Target, a Sel1 repeat family protein from Marinobacter psychrophilus (possibly one domain of it): MFCVALSIGATQIAGAADFDKGLAALHSGDYATAFQEFRSLAEQGHTSAQYNLGNRYANGQGVPQDYAEAVTWYRKAAEQGDANAQLNLGYMYAKGQGVPQDYVQAHMWFNLSASQDGKDAAYNRDIAAERMTNQQISESQALARKWVAKNR

Starting binder, an 84-residue minibinder: MSYDKEVEKLEEKAKKAKTAEEYEEAAKQVVKFVPKVNPEGYSTAKNQYDFYVDLGSPAKELKELAKNLVEFLKDLNEELKAAQ

Modelled complex:
């Protein structure tokens, strides 16, 4: 589950390259502006902007739909610990969108997202596990432990 | 602003469902409504819906999907109300 704030009236901040401008543009349906603001911040390493840029590519909002680009940006945010990006990256692996289908990777990213109080991610992890062998589940759990040791 | 009546209708549809097809349709209607409450929630709701449906999930799993999506929508509606 994620928490989303509405930024009513933020569109009056003309010329400011910031995250709130991107959100205001998105909420007003100005996808071109939203894409531009999120891309600028995402390239600078801004985690929430990387997650939002991934959403723009996945849905073709302000940019042609491109699942490979979506995966790229979701991965950047997921590696920085963004639970929503980890959840969406898990879906991309489970569905084979922008990456070859891989339930070991899907389970790992769902598991990492679930560790951040993501109840929906825990259900998705368990659903993926029902389509995996015990060896694959063990491999996935080892990958998650390795990720945690390296990143936190 | 709030979408209390609309959320209640969607919740009742999910609660009255009995078959996989009914749960799937209830979940689909919730996904369609999410962006009216908050556009940022659409990708997550759609991805979850597609994941369960693409797997050919049985009625038990689709019941959980519909329940979780209704809860997600309720949370978004509460956030909208709190922001006013």
């Amino acid at each position: 589950m994620f928490c989303v704030a509405l930024s009513i009236g933020a569109t009056q901040i003309a010329g400011a390259a910031d995250f709130d401008k991107g959100l205001a543009a998105l909420h007003s349906g100005d996808y071109a502006t939203a894409f531009q603001e999120f891309r600028s911040l995402a390239e600078q390493g801004h985690t929430s902007a990387q997650y939002n840029l991934g959403n723009r590519y996945a849905n073709g909002q302000g940019v042609p739909q491109d699942y490979a680009e979506a995966v790229t940006w979701y991965r950047k945010a997921a590696e920085q610990g963004d639970a929503n990006a980890q959840l969406n990256l898990g879906y991309m692996y489970a569905k084979g969108q922008g990456v070859p289908q891989d339930y070991v990777q899907a389970h790992m990213w769902f598991n990492l997202s679930a560790s951040q109080d993501g109840k929906d991610a825990a259900y998705n992890r368990d659903i993926a596990a029902e389509r995996m062998t015990n060896q694959q589940i063990s491999e996935s759990q080892a990958l998650a432990r390795k990720w945690v040791a390296k990143n936190r | 602003m709030s979408y209390d009546k609309e959320v209640e209708k969607l919740e009742e549809k999910a609660k009255k469902a009995k078959t996989a097809e009914e749960y799937e349709e209830a979940a689909k209607q919730v996904v369609k409504f999410v962006p009216k409450v908050n556009p940022e929630g659409y990708s997550t709701a759609k991805n979850q819906y597609d994941f369960y449906v693409d797997l050919g999930s049985p009625a038990k799993e689709l019941k959980e999907l519909a329940k979780n999506l209704v809860e997600f929508l309720k949370d978004l509606n509460e956030e909208l109300k709190a922001a006013q």

The site is a largely helical surface of the target, running from L23 and H27 past N59, N88, Y91 and K95 to I127 and R131. The binder's third helix lies along it: S43 and N47 hydrogen-bond to target N59 and N88, D50 pairs with target K95, and F51 rests against target Y91, A94, N124 and I127. The fourth helix adds contacts alongside. All structures and effects on binding described here are computed, and none is measured. Each design applies swaps to the binder that is best so far, called the parent.

The first design combines D54P and F72V, and is predicted to bind much more weakly. In the parent, D54 grazes target K95 and F72 leans on target M1. The variant cannot be placed reliably on the target. Proline may disrupt the third helix, though the two swaps are not separated here.

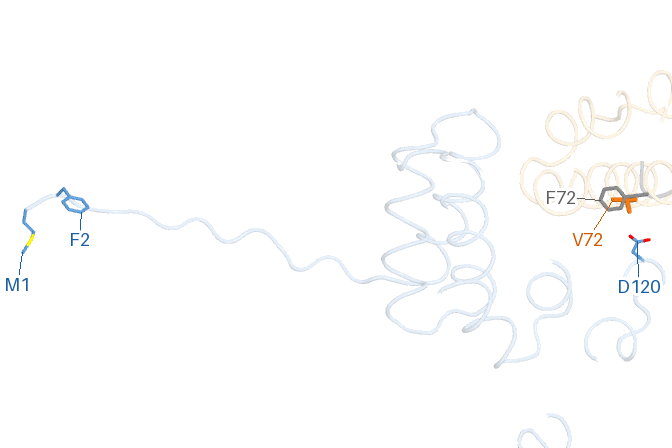
F72V near target M1, F2 and D120, with the old side chain in gray, the new one in orange and target residues in blue. Only one of the repeated predictions is pictured each time, with dashes for its possible hydrogen bonds; a bond that most other predictions lack is treated as absent in the text.

Q48E leaves computed binding about where it was. Glutamate keeps the glutamine's contact with target Y91 and also reaches target D120. That brings like charges together, which may cancel any benefit from the added contact. The parent stays.

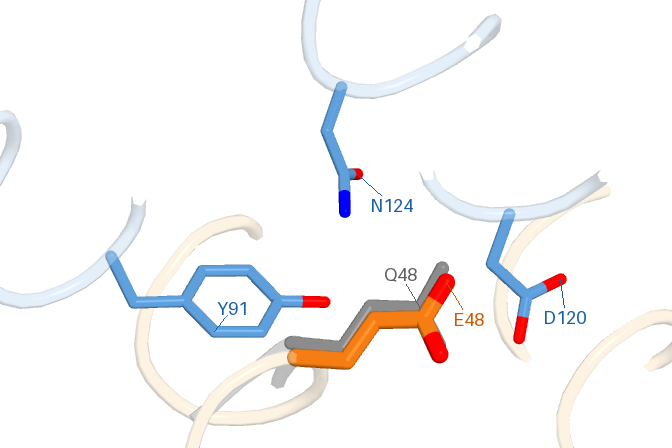
Q48E with target Y91, D120 and N124.

With E64D, predicted affinity is essentially unchanged. The glutamate only brushes target Y123, while the shorter aspartate sits against it and forms a hydrogen bond. The new bond brings no evident gain, and the swap is not kept.

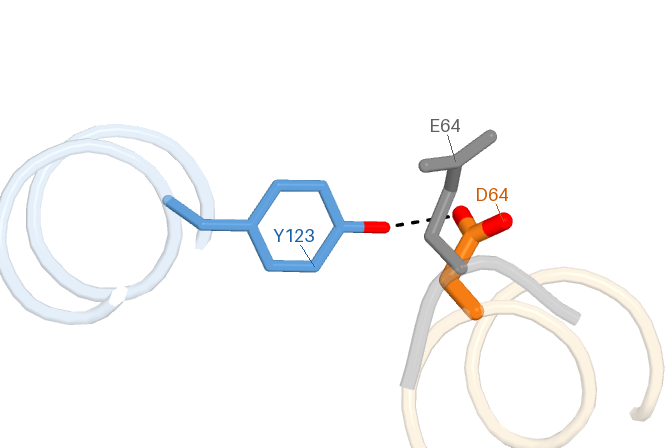
E64D beside target Y123.

F72Y is expected neither to help nor to hurt. The ring gives up target M1 and just reaches target D120, while binder E40 gains contact with target N52. The M1 contact seems dispensable, and the parent is unchanged.

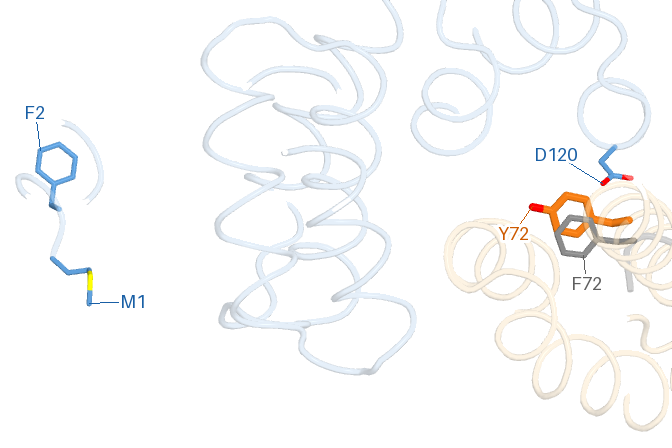
F72Y with target M1, F2 and D120.

Together, N38V and N68V are predicted to diminish binding. Both asparagines lie at the fringe of the interface, loop residue N38 near target H27 and N68 near target D120 and Y123. No dependable model of the complex emerges with the valines, so contacts cannot explain the loss. Both are dropped.

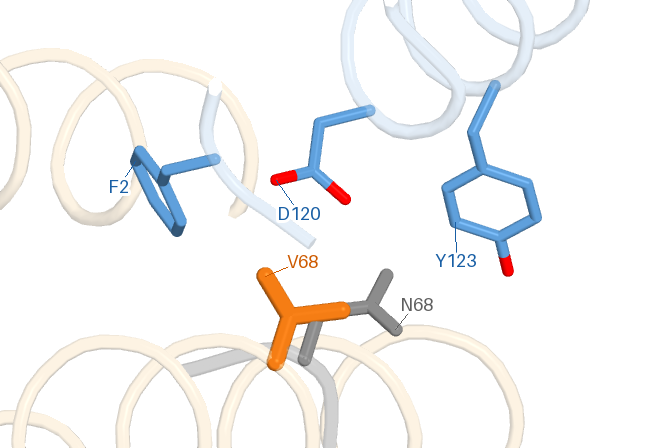
N68V with target F2, D120 and Y123.

Computed binding goes up with Q29E and N68R. Position 29, on the second helix, has no lasting contact with the target in either form. On the fourth helix, the long, positive arginine makes a salt bridge to target D120, which asparagine scarcely reached. Binder Q48 also gains hydrogen bonds to target Y91 and N124. The arginine is the likelier cause, although it is not tested alone. This design becomes the parent.

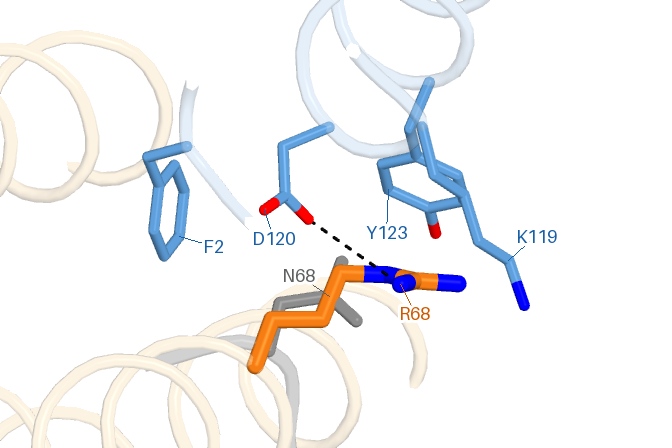
N68R with target F2, K119, D120 and Y123.

The pair D50N and F72P is expected to reduce affinity. Neutral asparagine loses the salt bridge to target K95. Position 72 is now clear of the target before and after, but proline could distort the fourth helix. Binder K46 gains a hydrogen bond to target N59, while S43 loses its bond to target N55 and Q48 loses those to Y91 and N124. Either swap could be responsible, and neither is kept.

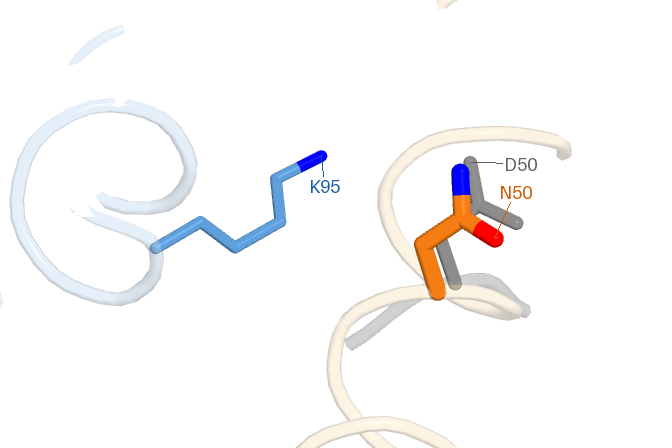
D50N beside target K95.

E79P makes no appreciable difference to computed binding. Neither side chain holds a contact with the target, and this close to the binder's end, the helix may tolerate a proline. The parent stays.

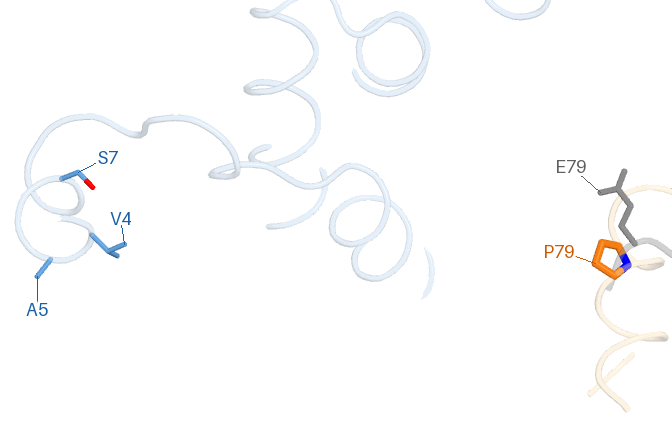
E79P with target V4, A5 and S7.

A design with L55Y is predicted to bind more weakly. Leucine lies against target R131 and hydrogen-bonds to it through the backbone. Tyrosine still touches R131, adds target I127 and bonds to target E130, but the backbone bond is gone. Farther along the helix, binder E40 and S43 lose their contacts with target L23 and N55. The larger ring may shift the whole helix, and leucine is retained.

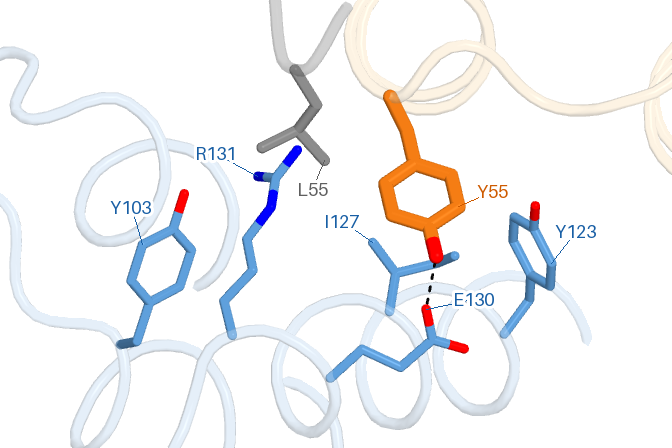
L55Y with target Y103, Y123, I127, E130 and R131.

Computed binding goes down when E61S is paired with E79F. Serine removes a negative charge near target E130, but also gives up the glutamate's contact with target I127. Position 79 remains away from the target. The lost packing may outweigh the relief from repulsion, though the phenylalanine could also contribute. Both are discarded.

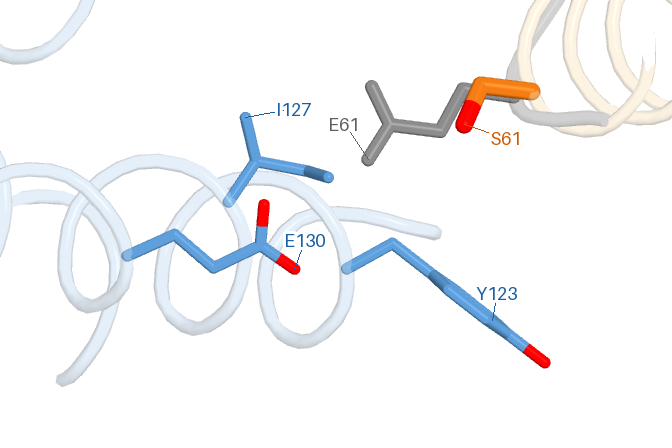
E61S with target Y123, I127 and E130.

R68K with E79D is expected to hurt binding. Lysine keeps the positive charge but settles against target Y123 and loses the salt bridge to target D120. Position 79 again makes no steady contact, and binder E61 gains a salt bridge to target R131. The result suggests that arginine's reach and broad charged tip suit D120, though the swaps are not separated. The parent stands.

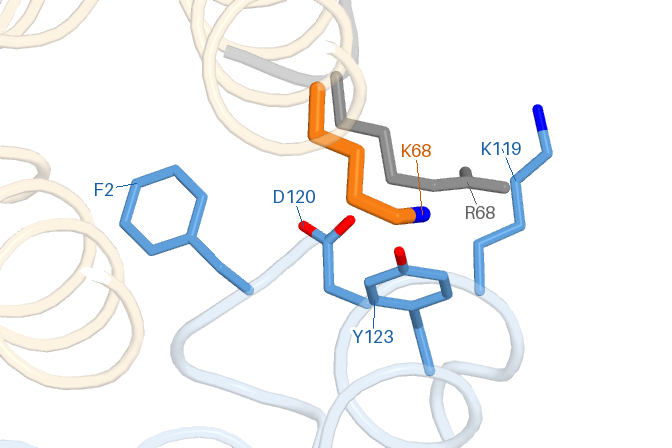
R68K with target F2, K119, D120 and Y123.

Y52I is predicted to boost binding. Tyrosine contacts target Y123, while isoleucine contacts both Y123 and I127. A compact, branched hydrocarbon plausibly fits this nonpolar patch better. The gain comes even though binder Q48 loses its packing on target Y91, D50 its salt bridge to K95, and E61 its contact with I127. The swap passes into the new parent.

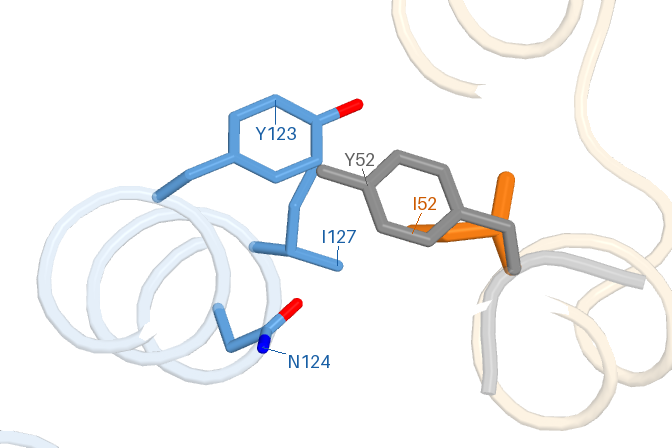
Y52I with target Y123, N124 and I127.

The design carrying Q48F is predicted to bind more tightly. Glutamine's hydrogen bonds to target Y91 and N124 give way to a ring nestled among target Y91, D120, Y123 and N124. Binder R68 gains packing against D120, while I52 loses touch with Y123. Filling the space between the target tyrosines appears to be worth more than the polar bonds, and phenylalanine avoids the charge that glutamate brought here. It is carried forward.

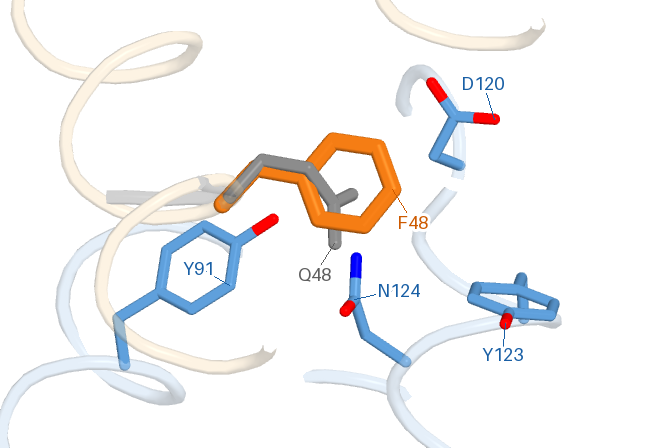
Q48F with target Y91, D120, Y123 and N124.

D50E and F51W together are expected to enhance affinity. The longer glutamate restores the salt bridge to target K95, which aspartate now hardly reaches. Tryptophan keeps target Y91, A94 and I127, leaves F110, and extends to K95, Y103 and A128, with a hydrogen bond to N124. Binder K46 also bonds to target N59. Better charge pairing and a more fully filled pocket could each contribute. Both swaps join the parent.

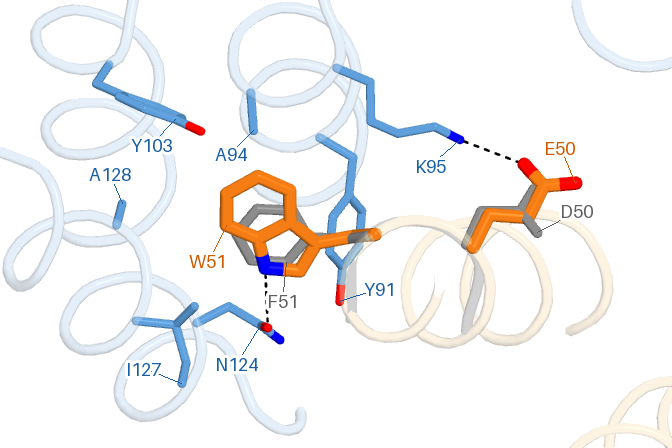
F51W and D50E with target Y91, A94, K95, Y103, N124, I127 and A128.

Y42N plus F48Y is predicted to diminish binding. Y42 rests on target N59, whereas the smaller asparagine only skims N59 and Q61. Tyrosine at 48 keeps target Y91 and N124 but loses D120 and Y123, perhaps because its hydroxyl fits poorly. Binder W51 trades its hydrogen bond to target N124 for one to Y103, and F72 loses target K119. The cost cannot be assigned to one swap, and neither is kept.

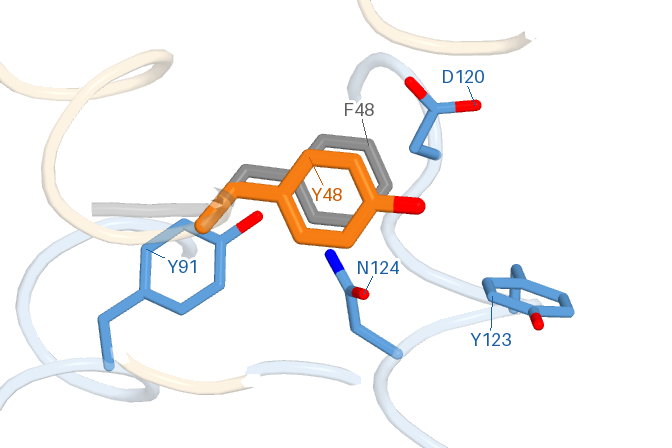
F48Y with target Y91, D120, Y123 and N124.

F72V, now on its own, leaves computed binding roughly level. Valine touches target K119 as phenylalanine does, and binder T44 gains contact with target L87. This points toward D54P as the cause of the first design's large predicted loss, although the parent has changed since then. F72 stays.

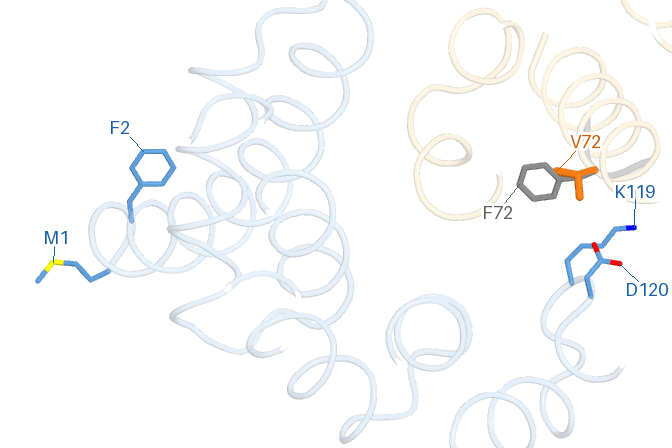
F72V with target M1, F2, K119 and D120.

Predicted affinity holds steady with S43A. Alanine still sits against target N55 but cannot make serine's hydrogen bonds to target N55 and N59. Those bonds may do little more than replace bonds to water. The swap is not adopted.

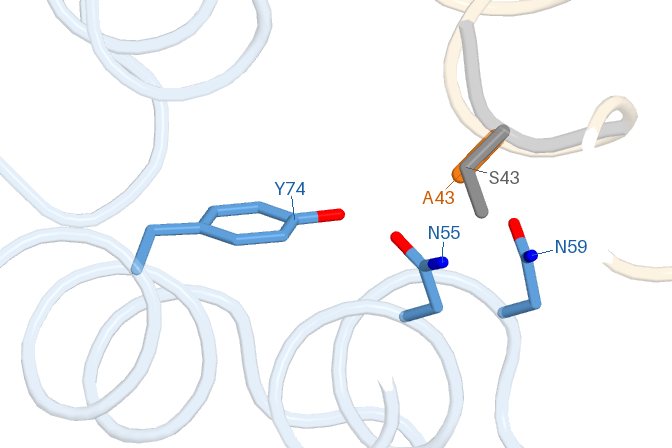
S43A with target N55, N59 and Y74.

E64F is expected to reduce affinity. Both side chains lie against target Y123, but with phenylalanine, binder R68 loses its packing on target D120 and Y123, and F72 loses target K119. Binder W51 gains contact with target N124. Since the smaller aspartate was tolerated earlier, the ring may be crowding its neighbors on the fourth helix. E64 stays.

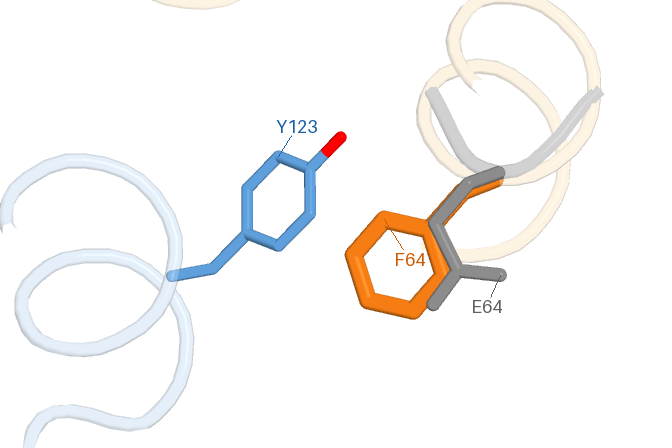
E64F beside target Y123.

The best design overall carries Q29E, Q48F, D50E, F51W, Y52I and N68R. It is predicted to bind much more tightly than the starting binder, and its interface is modelled with confidence.

Final binder: MSYDKEVEKLEEKAKKAKTAEEYEEAAKEVVKFVPKVNPEGYSTAKNFYEWIVDLGSPAKELKELAKRLVEFLKDLNEELKAAQ

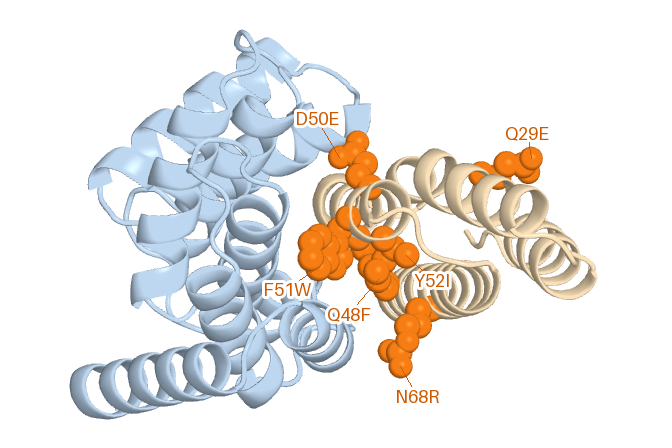
The final complex, with the target in pale blue, the binder in pale orange and the side chains that differ from the start as orange spheres.

For this target, the predictions favor a nonpolar core on the binder's third helix: phenylalanine at 48 between target Y91 and Y123, isoleucine at 52 against target I127, and leucine at 55 against target R131. They also favor tryptophan at 51, reaching target Y103 and A128, along with glutamate at 50 for target K95, and arginine at 68 for target D120, though each of these arrives as part of a paired swap. Binder T44, K46 and N47 supply hydrogen bonds to the target's polar stretch around Y51, N59 and N88 in the final model. Positions 43, 72 and 79 appear more forgiving.

The predictions argue against bulky rings at 55 and 64, even where they add contacts. On the weaker evidence of paired swaps, they also discourage proline at 54, a neutral residue at 50, lysine or valine at 68, tyrosine at 48, and trimming the side chains at 42 or 61.